# Fitting a nanobody to an FkbM methyltransferase domain

An aspartate sits in a loop just past the end of a helix, with its negative charge within reach of a binder. It marks the site examined here on the target, a methyltransferase FkbM domain-containing protein from the Terrabacteria group. The binder is a nanobody (VHH) of 119 residues.

Target sequence: MRGTYIGRDRMLIDLVYGGMLVVPADDYSLMPALTTWGAIEPPLTKFFASSVKPGHTIVDIGANVGYFTVLAAKLIGTEGRIIAFEANPTTCELLKDNLSLNWLTDHDITVRTEAAYSENTSVKFYASAKFVGDSSIQERPTHAHRLDDVTTIEVPAVKLDDALKDVPVIDLLKIDIEGGEYHAFTGMMQLIREDRIRRIVFEWNAIMLGADTERFAAVLRTIRDECGGTFHALNQEGQPSPISIDELEKIPFYPFAVIEL

Starting nanobody: QVQLQESGGGLVQAGGSLRLSCAASERISSLRFMGWYRQAPGKEREFVATIRSQGFINYADSVKGRFTISRDNAKNTVYLQMNSLKPEDTAVYYCAAVERREGYTIWYWGQGTQVTVSS

This is the structural model for those sequences.
Amino acid sequence: MRGTYIGRDRMLIDLVYGGMLVVPADDYSLMPALTTWGAIEPPLTKFFASSVKPGHTIVDIGANVGYFTVLAAKLIGTEGRIIAFEANPTTCELLKDNLSLNWLTDHDITVRTEAAYSENTSVKFYASAKFVGDSSIQERPTHAHRLDDVTTIEVPAVKLDDALKDVPVIDLLKIDIEGGEYHAFTGMMQLIREDRIRRIVFEWNAIMLGADTERFAAVLRTIRDECGGTFHALNQEGQPSPISIDELEKIPFYPFAVIEL
Amino acid sequence: QVQLQESGGGLVQAGGSLRLSCAASERISSLRFMGWYRQAPGKEREFVATIRSQGFINYADSVKGRFTISRDNAKNTVYLQMNSLKPEDTAVYYCAAVERREGYTIWYWGQGTQVTVSS
């Protein structure tokens, strides 16, 4: 058991990789796994541990409460850099608290409150009260659970090409934004063409992508055909193995796809 | 360590042509990526043209159809052929190369060569 209730609907989690995380006690998406195992998404956790090195620059799109942000910070040390994006204002406050809780004040960490998008604008954001990991710019086709309260808020949105224009190298960019991936990728194609990003971890979720599914696959083909990107799927041990875009399109959901550039 | 040396810059009239060269101290076939960037006075450095080790080529929209990047592996040299030059192309042009080693991405830059396009 790795969770301790600390009052005010908050759970303090003892993380498997060291450090601590505060999550809402009534969160149904992350809190059960965190209180039980001190971890979420084991294949991606293992991939970070084997792939992220001291001094790396990491971009975390959809950072949520900061599980992977804190992990990356511990792996890169004070010579590295993290830029984290979390569009949900309530979750973003918790993200910042979790960075402070882990004594990361001497680390180069920037937290941005914008959604990653195909243009610089404002977008609707569907914020889940009970499933913090499910918040998205995509309206869900159905509620995940009857106990959830979903609110619609307006959030700022930016092109990553503009927001990250001064970042010379991104060693790993993680995108997990529950169906917003087409727009986020479209907004960072210049970074990709300039060879500014070495690896991208993303979720293939045709259900949440909805009408954007074919357009997203077309963007992935552009990355393959114009930039030489190769595609991989992570196994349960966080190890990449090749997968084609055609194979990816045949499955409705794959949570840990990697582009090597 | 990779060393890059640009040459071929100069003064040219609008509508004219120049060919820039970038000689590398290591085999360019072993470098992940080589390219040309430029920086005009008071502006940020911007991408112009790139060529990857696998042969993929990308151009900035502002130079498409006017500039051509190429490489000669035997001479360890990357070229930028610049045609139909405009005053807006006036900048210091930098050669860049990328090496990937032990999980790190390392950028190397030349010293730059001045290109001035008079109207």

All structures and outcomes described here are computed predictions, plausible but untested by experiment. Residues are numbered sequentially along each chain, without an antibody numbering scheme.

The aspartate is target Asp195, and it follows the helix bearing Arg193 and Glu194. Nearby on the target lie an acidic helical stretch containing Asp225 and Glu226, and a loop containing Lys53, Pro54 and His56. The nanobody meets this surface with its binding loops, CDR1, CDR2 and CDR3, and with part of its framework. Each variant is made from the best design so far and compared with it.

## Asp195 and the neighbouring helices

Arg32Tyr replaces a CDR1 arginine that forms a salt bridge with target Asp195 and a hydrogen bond to the backbone of target Leu261. There is reason to expect that this mutation makes binding much weaker. The variant cannot be placed on the target with confidence, so its contacts are unknown. A neutral tyrosine cannot form the salt bridge, which is the likely cost. Arg32 stays.

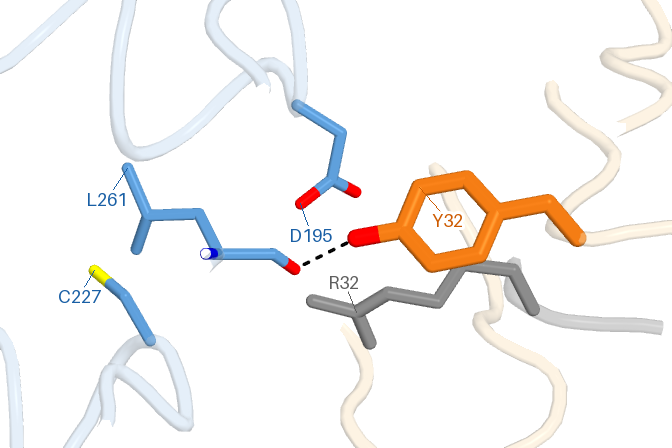
Arg32Tyr beside target Asp195, Cys227 and Leu261, with the old side chain in gray, the new one in orange and target residues in blue. In every panel, a dashed line is a polar contact in that particular model; the discussion ignores those that don't recur across predictions.

Phe56Val changes a CDR2 ring that lies against target Asp225, Glu226, Cys227 and Gly228. Once it is made, the nanobody is predicted to grip far more loosely than the starting design does. No reliable binding geometry emerges. Valine is short and branched, and probably cannot cover the end of the helix as a flat ring does. The mutation is dropped.

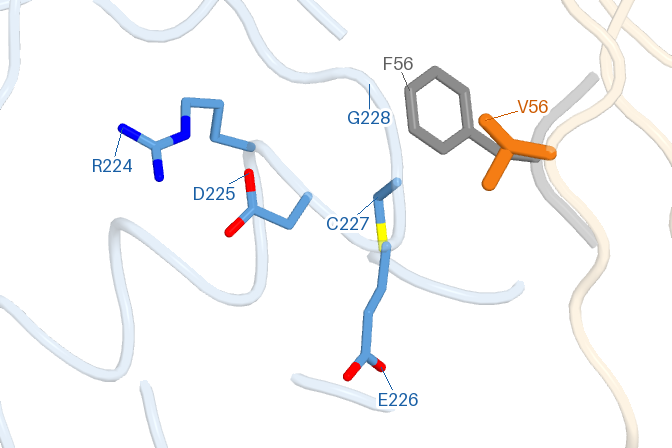
Phe56Val laid onto the earlier design's pose, with target residues Arg224 to Gly228.

Asn58Asp alters a CDR2 asparagine that rests against target Arg193 and hydrogen-bonds both to it and to the backbone of target Glu226. Against the starting design, predicted binding is much weaker, and the complex is too uncertain to inspect. Aspartate might seem a good partner for an arginine, but it gives up the amide's hydrogen-bond donor and brings negative charge toward an acidic helix. Either could explain the loss, and Asn58 is kept.

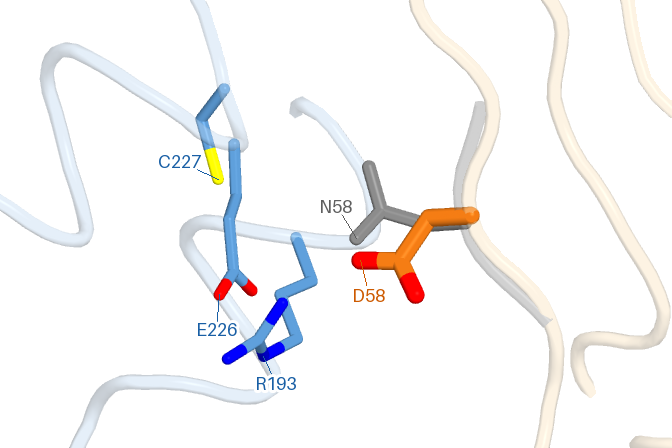
Asn58Asp laid onto the earlier design's pose, with target Arg193, Glu226 and Cys227.

Phe33Leu exchanges a CDR1 ring that touches target Glu194 and Asp195. According to the prediction, this variant should bind far more tightly than the starting design. Leucine keeps the contact with Asp195 and gives up the one with Glu194, so the contacts alone do not explain the gain. A smaller side chain may simply fit more easily beside the aspartate. This variant becomes the best design so far.

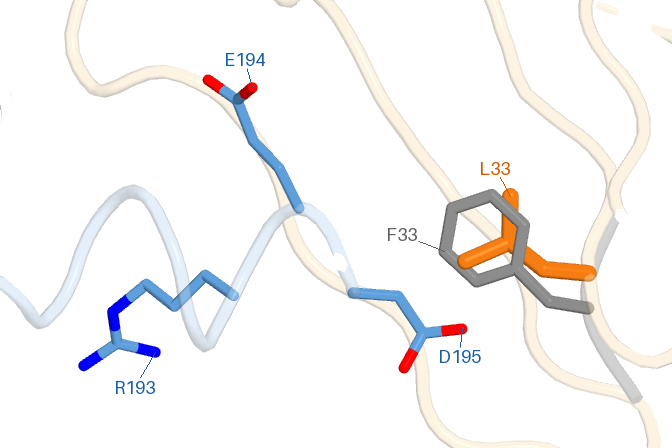
Phe33Leu beside target Arg193, Glu194 and Asp195.

## CDR3 and the target's Lys53 to His56 loop

Gly103Arg adds a long, charged side chain at a CDR3 position whose backbone hydrogen-bonds to target His56 and Arg198. The computed result is a large loss of binding relative to the best design so far.

The new arginine lies against target Pro54 and hydrogen-bonds to its backbone, but the glycine's bonds are gone. Binder Tyr104 also loses its contact with target Lys53 and its bond to the Pro54 backbone. Elsewhere, binder Tyr37 meets target Glu194, the backbone of binder Arg101 bonds to target Arg198, and binder Glu44 is no longer near the like charge of target Asp166, yet these changes do not compensate. Glycine probably allows a close approach that arginine disturbs, and it is retained.

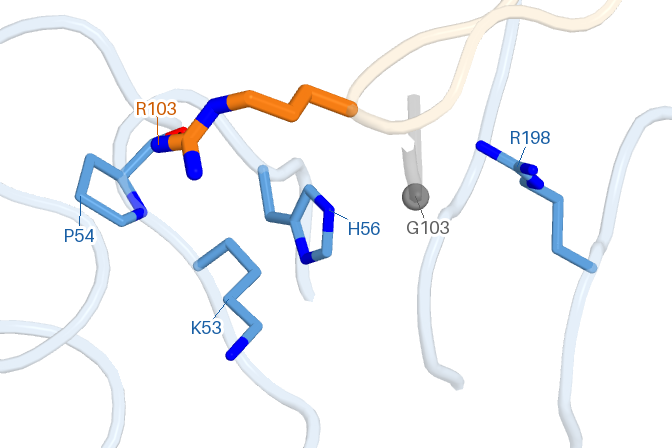
Gly103Arg with target Lys53, Pro54, His56 and Arg198.

Asn58Arg/Tyr104Phe changes CDR2 and CDR3 together. Binder Asn58 engages target Arg193 and the Glu226 backbone, while binder Tyr104 lies across target Lys53, Pro54 and His56 and hydrogen-bonds to the Pro54 backbone. The pair is expected to make binding much weaker, and it yields no dependable model of the complex. Arginine may be repelled by target Arg193, and phenylalanine lacks a hydroxyl for hydrogen bonding, but the two effects cannot be separated. Neither mutation is carried forward.

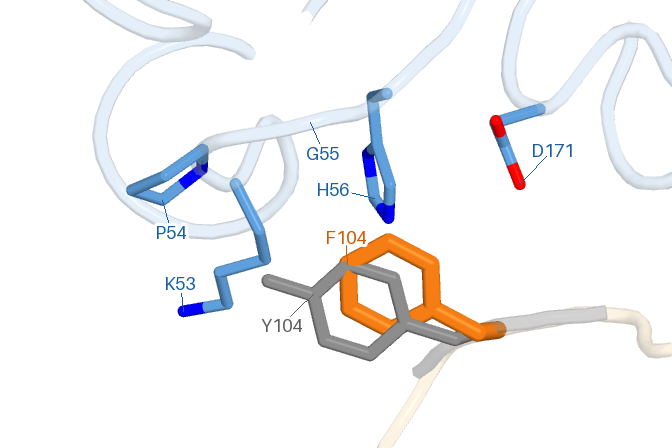
Tyr104Phe with target Lys53, Pro54, Gly55, His56 and Asp171.

## CDR2 against the helices

Thr50Ile/Phe56Tyr alters a threonine that only grazes target Arg193, along with the ring covering target Asp225 to Gly228. With both mutations made, the nanobody is predicted to grip more tightly than the best design so far. Ile50 now rests on target Glu194 and Tyr56 preserves the ring's contacts, although binder Asn58 loses its hydrogen bond to target Arg193. Added packing by isoleucine may help, as may a more polar ring beside acidic residues, but neither mutation can be credited alone. Both join Leu33 in the best design so far.

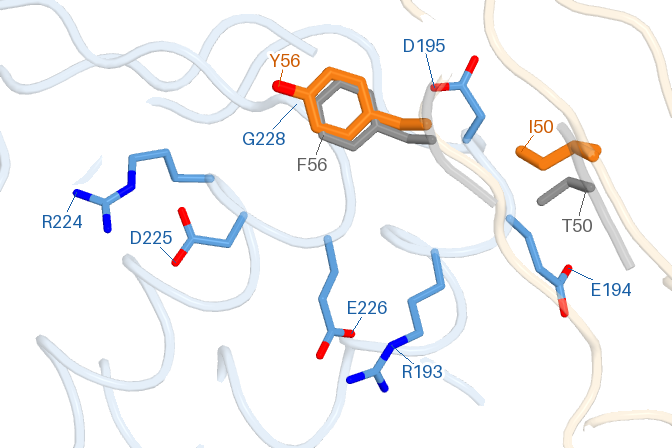
Thr50Ile/Phe56Tyr with target residues including Arg193, Glu194, Asp225, Glu226 and Gly228.

Arg52Ser shortens a side chain that forms a salt bridge with target Asp195, presses against that residue and target Cys227, and hydrogen-bonds to the target backbone at Ile192 and Arg193. Compared with the best design so far, modelled binding is much weaker. The variant's position on the target is uncertain, but serine presumably lacks both the reach and the charge for these interactions. Arg52 stays.

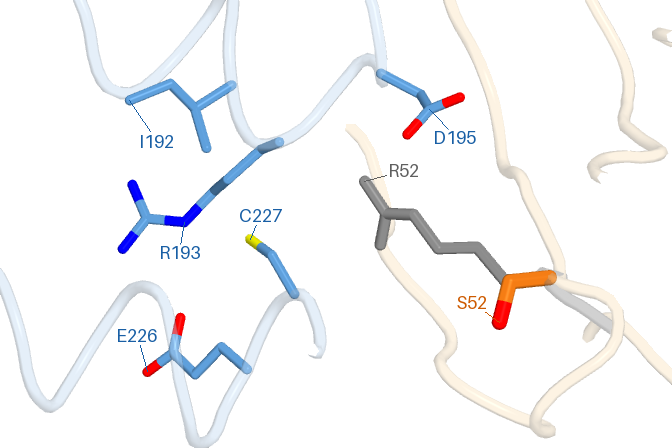
Arg52Ser laid onto the earlier design's pose, with target Ile192, Arg193, Asp195 and Cys227.

Arg52Val puts a hydrophobic side chain in place of the same link to Asp195 and the target backbone. This variant should, by prediction, bind far less tightly than the best design so far. Again no trustworthy arrangement emerges. Valine offers neither charge nor side-chain hydrogen bonds, and any packing it supplies seems a poor substitute. It is set aside.

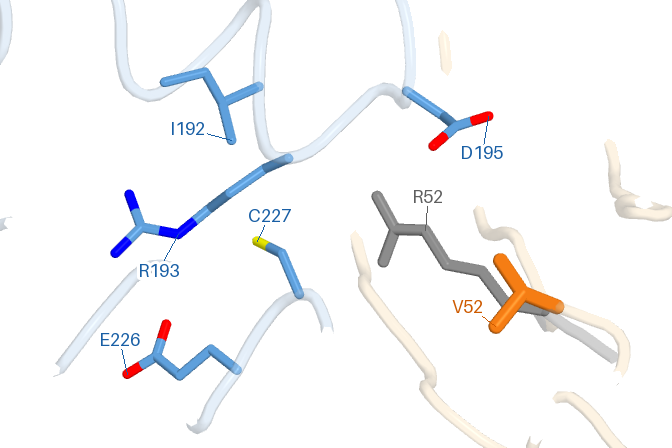
Arg52Val laid onto the earlier design's pose, with target Ile192, Arg193, Asp195 and Cys227.

Tyr56Glu trades the ring lying on target Asp225 to Gly228 for a flexible acid. The predicted result is a large loss of binding, with no clear placement of the nanobody. Repulsion from target Asp225 and Glu226 is plausible. However, neutral valine also fares badly here, so loss of the ring may be the shared cause. Tyr56 is kept.

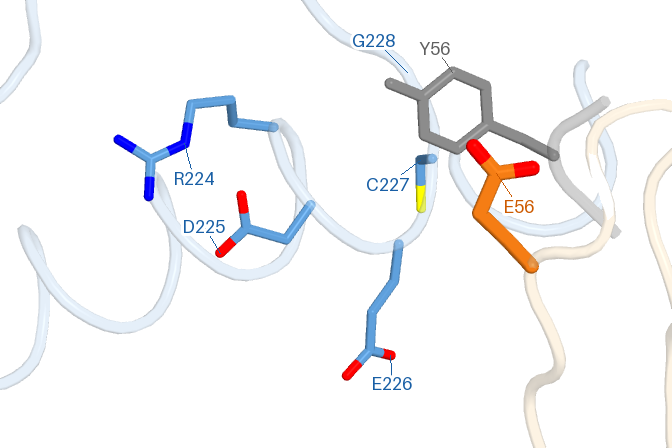
Tyr56Glu beside target residues Arg224 to Gly228.

Arg52Thr places a small, branched, polar residue where arginine reaches target Asp195, Cys227 and the backbone of Ile192 and Arg193. There is reason to expect much weaker binding, and the new contacts cannot be assigned reliably. Serine, valine and threonine differ in polarity but are all short and uncharged, which suggests that this position depends on length and positive charge. The arginine remains.

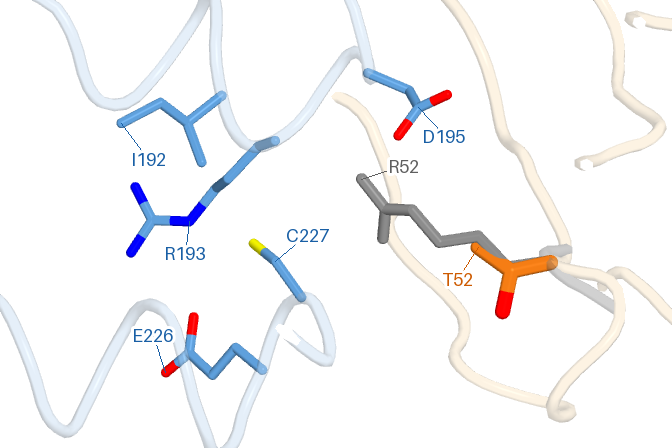
Arg52Thr laid onto the earlier design's pose, with target Ile192, Arg193, Asp195 and Cys227.

Asn58Ser trims a residue that, in the best design so far, touches target Arg193 and hydrogen-bonds to the backbone of target Glu226. Once it is made, the modelled grip is far looser. Serine still touches Arg193 but loses the backbone bond. In CDR3, Gly103 loses its bonds to target His56 and Arg198, and Tyr104 leaves target Lys53.

Binder Tyr37 gains a hydrogen bond to target Glu194 and binder Phe47 meets target Gln190, while binder Lys64 comes near the like charge of target Arg193. Such scattered changes suggest that the asparagine helps set how the whole nanobody sits. The mutation is dropped.

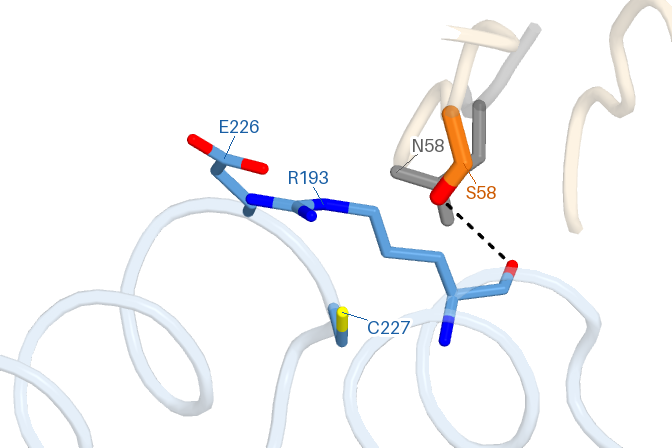
Asn58Ser with target Arg193, Glu226 and Cys227.

Asn58His puts a larger polar ring in the same place, where asparagine links target Arg193 and Glu226. Against the best design so far, predicted binding is weaker, though the loss is smaller than with serine. Histidine keeps the Arg193 contact, binder Arg32 settles against target Asp195, and binder Tyr37 hydrogen-bonds to target Glu194. The bond to the Glu226 backbone is again missing, which is the likely common defect. Asn58 is retained.

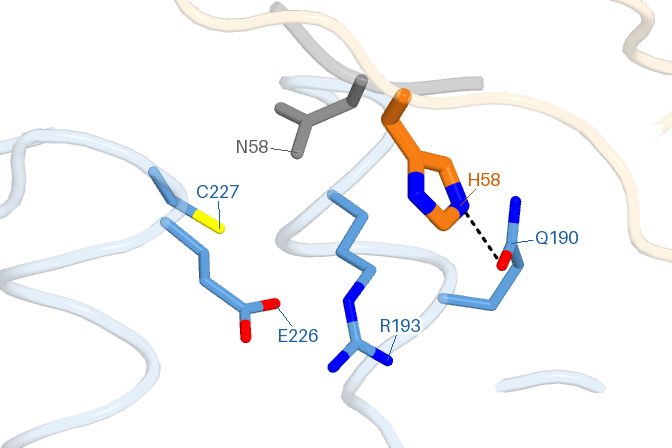
Asn58His with target Gln190, Arg193, Glu226 and Cys227.

## CDR3 beside the interface

Ile106Tyr changes a CDR3 residue that makes no consistent contact with the target. The variant is expected to bind more tightly than the best design so far. Tyrosine makes no lasting contact either, so the contacts do not explain the gain, although an effect on the shape of CDR3 is possible. The mutation is kept.

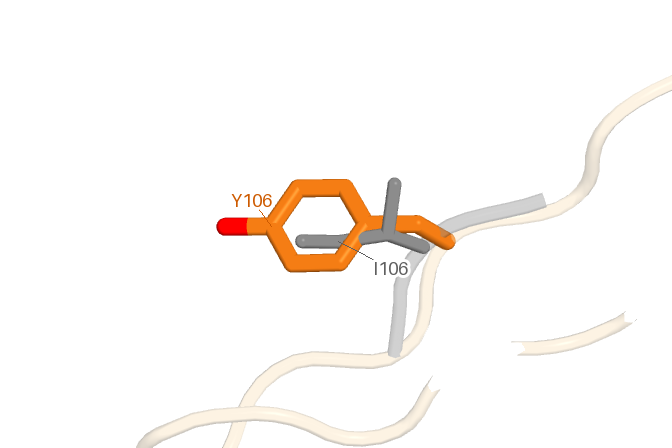
Ile106Tyr, with no target residue close enough to be drawn.

## The interface as a whole

The best design overall is Phe33Leu/Thr50Ile/Phe56Tyr/Ile106Tyr, which is predicted to bind far more tightly than the starting nanobody.

Final sequence: QVQLQESGGGLVQAGGSLRLSCAASERISSLRLMGWYRQAPGKEREFVAIIRSQGYINYADSVKGRFTISRDNAKNTVYLQMNSLKPEDTAVYYCAAVERREGYTYWYWGQGTQVTVSS

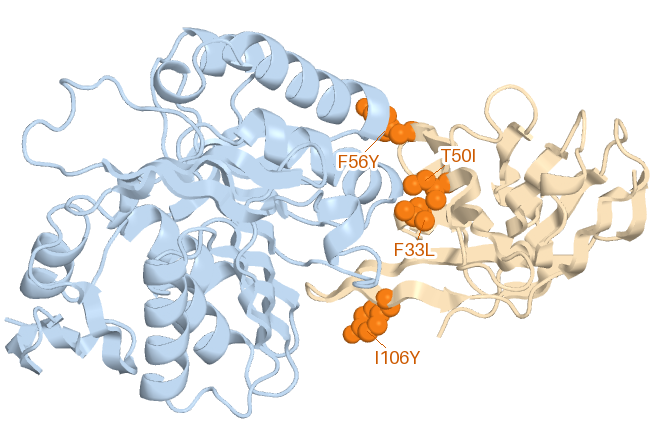
The whole final complex, with the target in pale blue, the binder in pale orange and side chains that differ from the start as orange spheres.

The predictions favor a binder that surrounds target Asp195 with positive charge. Binder Arg32, Arg52 and Arg100 all form salt bridges with it, although no variant tests Arg100. Beside them, leucine is preferred to phenylalanine at binder position 33. Along the target's helices, the favored binder residues are an aromatic ring at 56 and an asparagine at 58 that bonds to the backbone of target Glu226. Ile50 and Tyr56 are supported as a pair. In CDR3, the preferred arrangement keeps Gly103 bonded to target His56 and Arg198 and Tyr104 across the target's Lys53 loop, with tyrosine at 106 perhaps helping indirectly.

The changes to avoid, on these predictions, are neutral replacements for binder Arg32 or Arg52, a small or acidic residue at 56, substitutes for the amide at 58, and a bulky side chain such as arginine at 103.